Interviewer: The target is a CGNR zinc finger domain-containing protein from Oscillospiraceae: MTTEQWERENQDTLMEYFIDGNSSVRRIQCEYCRKVIYTQTRNRKYCSFQTCGHKMLNLRKSLKKRVERGKYTCACCGKQFLPIRADARYCSNACRQKDYRHRKTATHTSLLGT

The starting design is a 71-residue minibinder: QNLGEPISDKEFDFFMRIYKKADSEKGFLLYIKFGYYNLLSESQRKLIDKSIKLLNEIMDFLEEIMERWAQ

Predicted starting complex, target first:
Amino acid sequence: MTTEQWERENQDTLMEYFIDGNSSVRRIQCEYCRKVIYTQTRNRKYCSFQTCGHKMLNLRKSLKKRVERGKYTCACCGKQFLPIRADARYCSNACRQKDYRHRKTATHTSLLGT
Amino acid sequence: QNLGEPISDKEFDFFMRIYKKADSEKGFLLYIKFGYYNLLSESQRKLIDKSIKLLNEIMDFLEEIMERWAQ
């Protein structure tokens, strides 16, 4: 039985200790999934380091890669943005749709106006 | 340039295995402390508490190392 399994199975007891003012029990909110847990573990940030903690570390690695790529310039509005993907061209779906409509209109006008 | 070297995937897996073992030992001690409280002497309860404290320190240290994986 892991600590995480034991605490998960004993949440009612731990909550009662917390309500009774037992300073050994803390009420925390998982930094990844936002679930509220009662724990006797100091400095606990996650409901499970092996799952939510690991997922948070993956998210941090992805964010670091995004920052290392640097800011791109939106092909529609010209504003700088941090791309989620290396091939990103637009800062938002709204700009992507706006630019598509502008290109569609320009193409239609070219076919009609000689 | 280097604010702490990231660890490799292989190193992360190794430290995670140690972490899981420490977590299981702590979970076992919690089970005994709360499930068999009345069968323990005061000195046995203090030894269990000291052991849990040490496991918490080891687990905190391993989490800090494994956070370098995301750097």

Where do they meet?

Designer: The binder's first helix runs past target M1, T3, W6, F49 and Q50, while its second reaches target K45, F49, H54, L57, N58 and K61. Every structure and binding effect here is computed, not measured.

Interviewer: Judge the D60N/E67G variant: does binding drop?

Designer: Yes, it is predicted to drop. Binder position 60 only grazes the target either way, but glycine at 67 gives up a salt bridge to target K45 and most of the packing against L57, the likelier cause. The starting design remains the current lead.

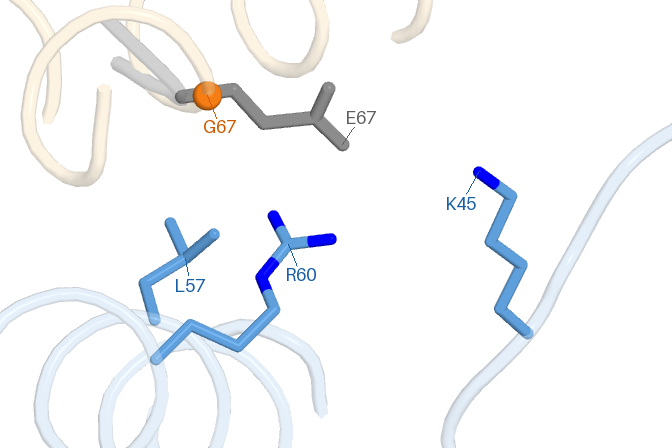
E67G near target K45, L57 and R60, with the old side chain gray, the new one orange and target residues blue. Only one of the repeated predictions is pictured each time, with dashes for its possible hydrogen bonds; some don't hold up in repeat predictions, and the text doesn't count them.

Interviewer: Is complex formation favoured or disfavoured by K26L/F28D?

Designer: Favoured, in the model. In the first helix, L26 loses lysine's hydrogen bond to target T41, while D28 forms backbone hydrogen bonds with target M1, which phenylalanine only brushed. Anchoring that terminus may help, though the mutations aren't separated. This becomes the current lead.

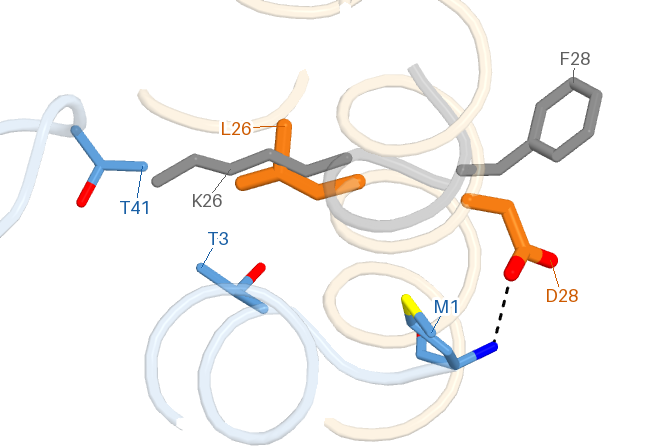
K26L/F28D with target M1, T3 and T41.

Interviewer: Can I order K53D/W69Y without worrying about losing binding?

Designer: No, predicted binding falls sharply, and no reliable complex emerges. Binder K53 has no lasting contact, but W69 lies against target H54, L57, N58 and K61. Tyrosine's smaller ring may not cover that surface.

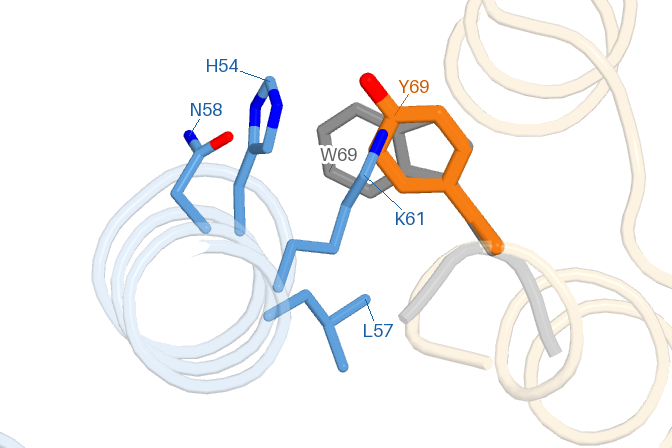
W69Y overlaid on the earlier pose, with target H54, L57, N58 and K61.

Interviewer: Does binding drop with L30Y/W69Y?

Designer: Yes, steeply, by prediction. Binder L30 normally rests on target W6, so two packing sites change together, and without a trustworthy pose I can't divide the blame.

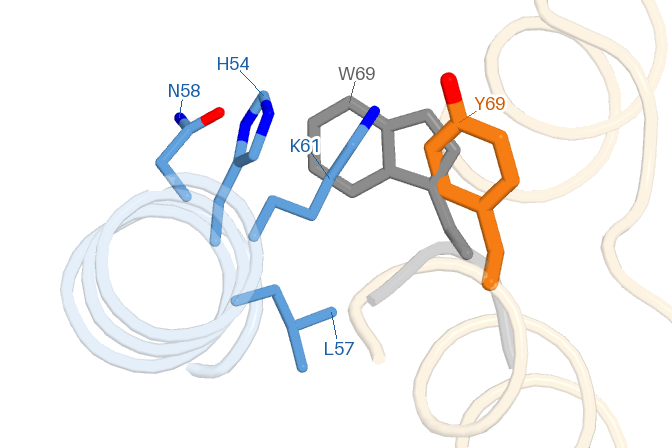
W69Y placed on the earlier pose beside target H54, L57, N58 and K61.

Interviewer: Does Y19H/L30Y/W69Y favour the complex?

Designer: It is strongly disfavoured in the model, with no dependable docking. This also replaces binder Y19, which sits against target F49 and Q50, but the tryptophan is again missing, so we learn little about histidine.

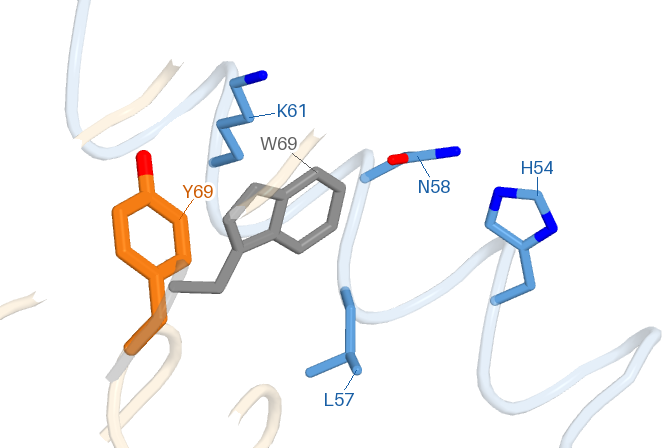
W69Y with target H54, L57, N58 and K61.

Interviewer: Is E57D/W69Y safe to order?

Designer: No, expect far weaker binding and no settled pose. Binder E57 makes no steady contact. W69Y is common to these collapses, which points to the tryptophan's broad ring, although it never changes alone.

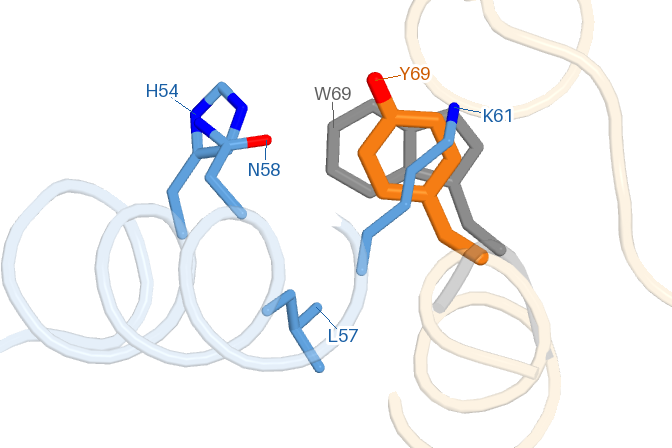
W69Y beside target H54, L57, N58 and K61.

Interviewer: Judge F34M/E67D: does binding fall?

Designer: Yes, the prediction plunges and the pose is uncertain. In the current lead, F34 packs against target W6, and E67 pairs with target K45 and R60. Methionine lacks the ring and aspartate has less reach; either could matter.

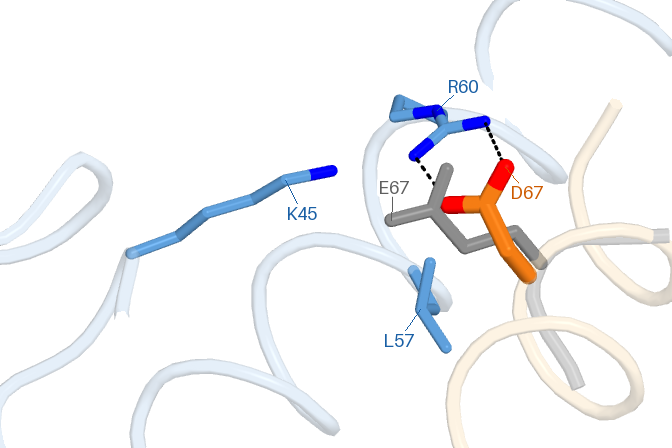
E67D with target K45, L57 and R60.

Interviewer: Is the complex favoured by D60Q/E63I/W69Q?

Designer: No, it is heavily disfavoured computationally, with no credible arrangement. The mutations remove the charge that pairs binder D60 with target R42, alter E63's packing on target F49 and discard the tryptophan ring.

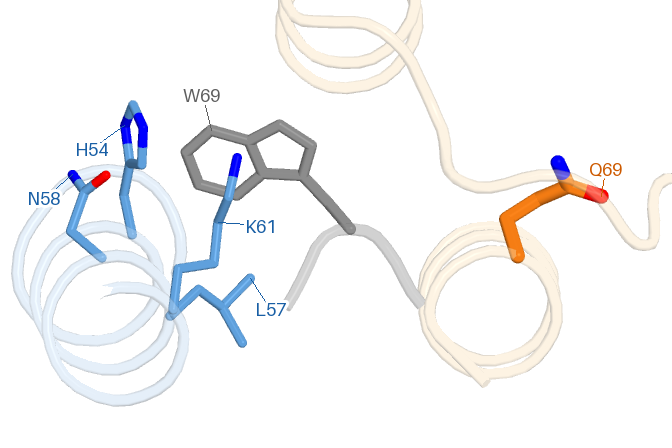
W69Q overlaid on the earlier pose, with target H54, L57, N58 and K61.

Interviewer: Could I order M66L/W69S and keep binding?

Designer: No, a large loss is predicted, with no reliable pose. Binder M66 lies against target F49, and leucine is a fairly conservative substitute. Serine, however, could hardly fill the tryptophan's place.

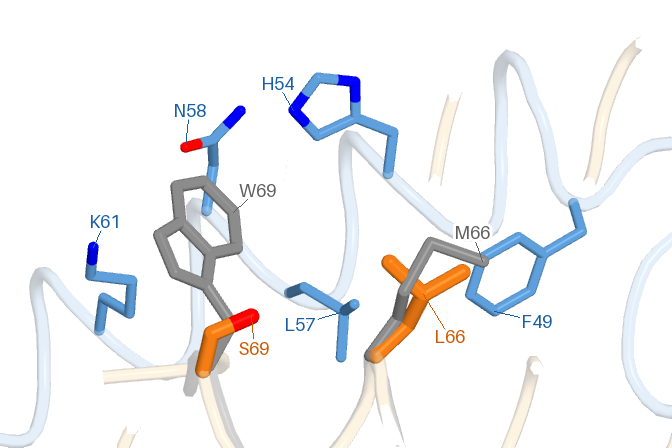
M66L/W69S on the earlier pose, with target F49, H54, L57, N58 and K61.

Interviewer: Does L26V/E63I/Q71A lower binding?

Designer: Yes, greatly, and the model finds no convincing complex. Binder L26 only skims target T3, and Q71 bonds to target K64 through its backbone, which alanine retains. That casts suspicion on E63I: a beta-branched side chain may suit neither the helix nor target F49.

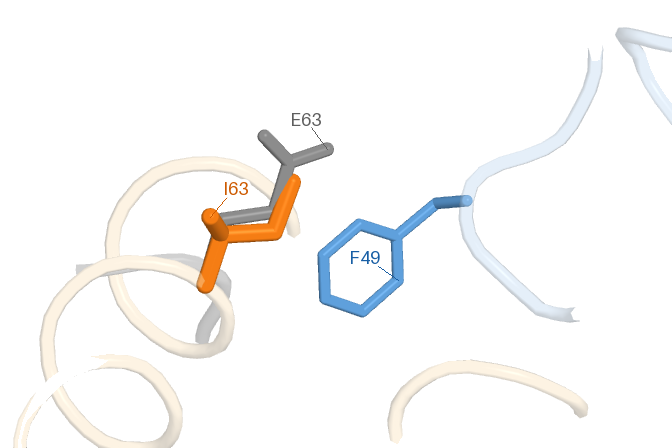
E63I beside target F49.

Interviewer: Is F12Y/E63I/M66H favourable for complex formation?

Designer: It is predicted to be very unfavourable, and the placement is unresolved. Binder F12 packs against target H54 and L57, while E63 and M66 both meet target F49. Added polarity at 12 or 66 might disturb this packing, and E63I recurs.

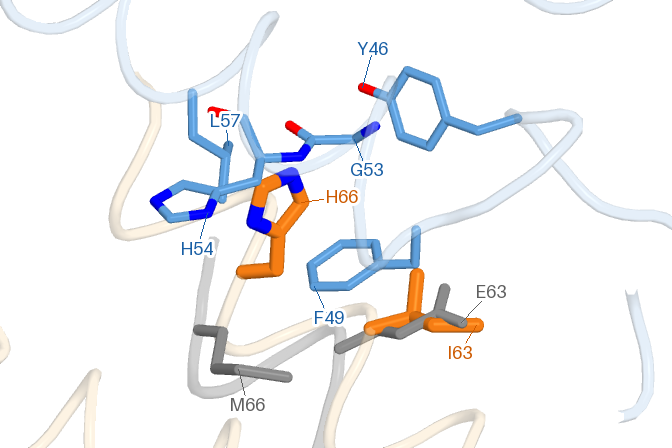
E63I/M66H overlaid on the earlier pose, with target Y46, F49, G53, H54 and L57.

Interviewer: Can I order F15L/Y19H/Q71L without losing binding?

Designer: Yes, predicted binding improves. Binder H19 keeps tyrosine's contact with target F49 and hydrogen-bonds to target Q50, while binder D23 loses its bond to Q50 and M16 gains one through the backbone. Position 15 still has no steady contact, and 71 keeps its backbone bond. Histidine is a plausible contributor, but all three carry forward as the current lead.

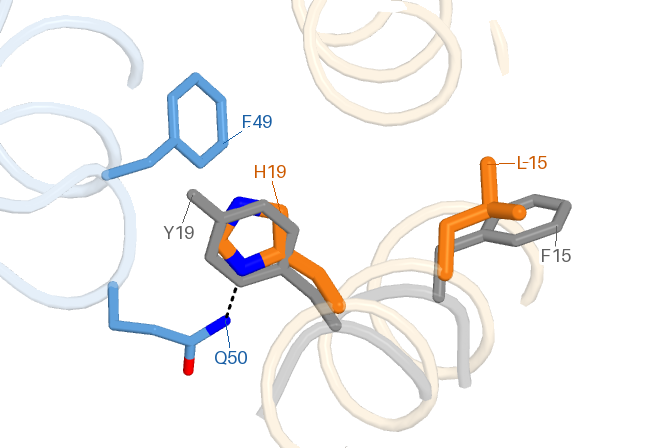
F15L/Y19H with target F49 and Q50.

Interviewer: Judge L30Y/E57D: does binding drop?

Designer: Yes, in the model. Binder Y30 adds target T3 to leucine's contact with W6, and D57 gains a salt bridge to target R42. But binder N56 loses its packing on target T41 and hydrogen bond to R42, and D60 stops packing on R42, perhaps outweighing the gains.

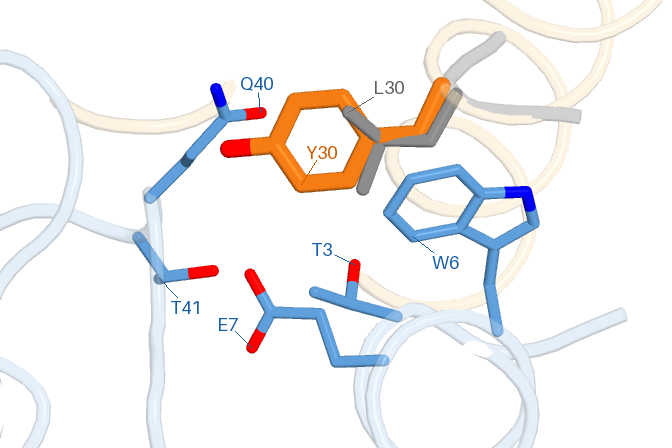
L30Y with target T3, W6, E7, Q40 and T41.

Interviewer: Is complex formation helped or hindered by Y31A/E63L/L71G?

Designer: Severely hindered, by prediction, with no firm pose. Alanine removes the binder ring lying on target M1 and W6. Leucine cannot keep E63's salt bridge to target R42, and glycine may loosen the binder's end.

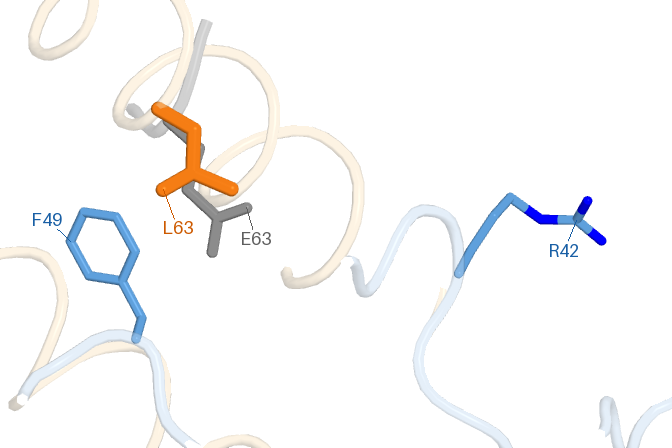
E63L with target R42 and F49.

Interviewer: Would H19D/S24D/E67Q be a safe order?

Designer: No, binding should fall a long way, and the modelled pose is unreliable. The binder loses its histidine ring against target F49 and the charge pairing E67 with target K45 and R60. Binder S24, only grazing the target, is a less obvious suspect.

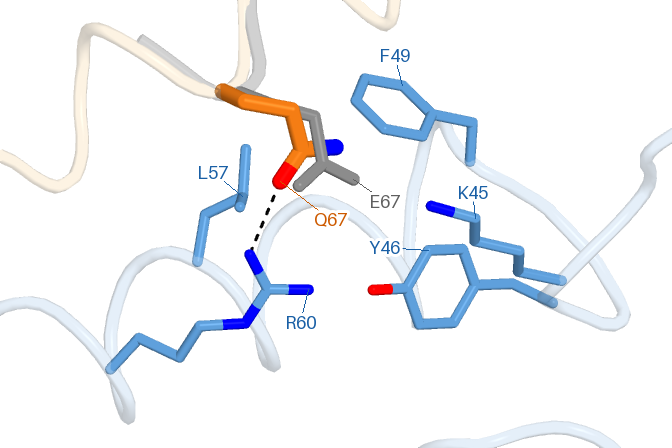
E67Q with target K45, Y46, F49, L57 and R60.

Interviewer: Does binding drop with L30Y/N56Q/E57D?

Designer: No, it is predicted to climb, making this the current lead. Binder Y30 now packs against target T3, W6 and Q40 and hydrogen-bonds to T41, while D57 pairs with target R42. Only N56Q separates this from the weaker L30Y/E57D variant, so glutamine tips the balance here. Yet Q56 gives up asparagine's hydrogen bonds and merely packs on target R42, so its own contacts don't explain the gain. Perhaps it leaves target T41 free for the tyrosine.

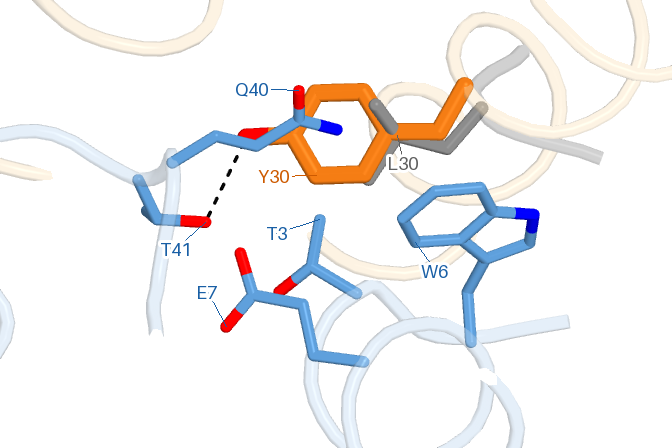
L30Y among target T3, W6, E7, Q40 and T41.

Interviewer: Is the complex favoured or disfavoured by M16E/K20R?

Designer: Strongly disfavoured, the model says. Binder M16 packs against target F49, Q50 and H54; glutamate keeps only H54 and loses the backbone bond to Q50. Binder R20 scarcely reaches target Q50, where lysine packed, and H19's hydrogen bond disappears too. A charge at 16 probably suits this aromatic patch poorly.

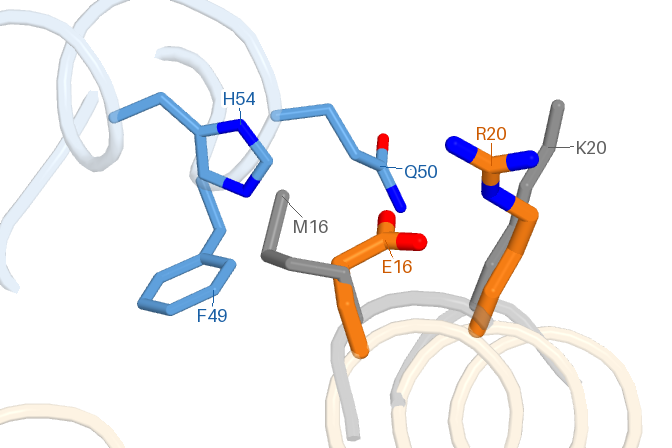
M16E/K20R with target F49, Q50 and H54.

Interviewer: Which design comes out best?

Designer: The one combining F15L/Y19H/K26L/F28D/L30Y/N56Q/E57D/Q71L. Its modelled interface is confident, and its predicted binding is far better than the start's: QNLGEPISDKEFDFLMRIHKKADSELGDLYYIKFGYYNLLSESQRKLIDKSIKLLQDIMDFLEEIMERWAL

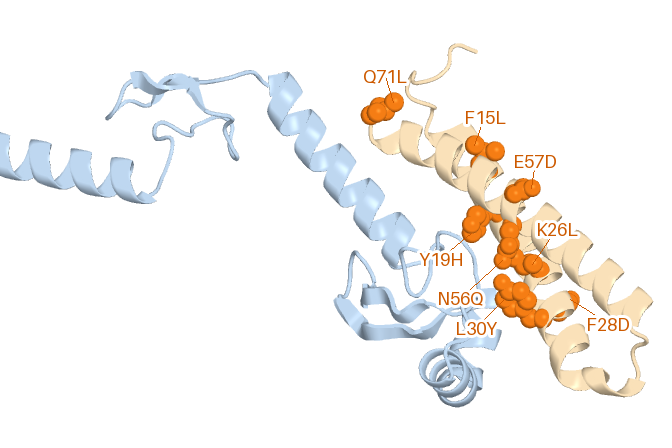
The final complex, with the target pale blue, the binder pale orange and side chains differing from the start as orange spheres.

Interviewer: What does this target want from a binder?

Designer: The predictions favour tryptophan at binder position 69, against target H54, L57, N58 and K61, with F12 nearby. Around target F49 and Q50, they favour methionine at 16 and 66, histidine at 19 and lysine at 20. Aromatic rings at 30, 31 and 34 cover target W6, while aspartates at 23 and 28 hydrogen-bond to the target's N-terminal residues.

The target's basic residues suit acidic partners: binder E67 for K45, D57 and D60 for R42, and D9 for K61. Y30 and D57 are favoured with glutamine at 56, but not with asparagine.

The predictions argue against shrinking W69, shortening or neutralising E67, putting isoleucine or leucine at 63, or placing a charge at 16. Those changes all come with other mutations, so each warning is an inference.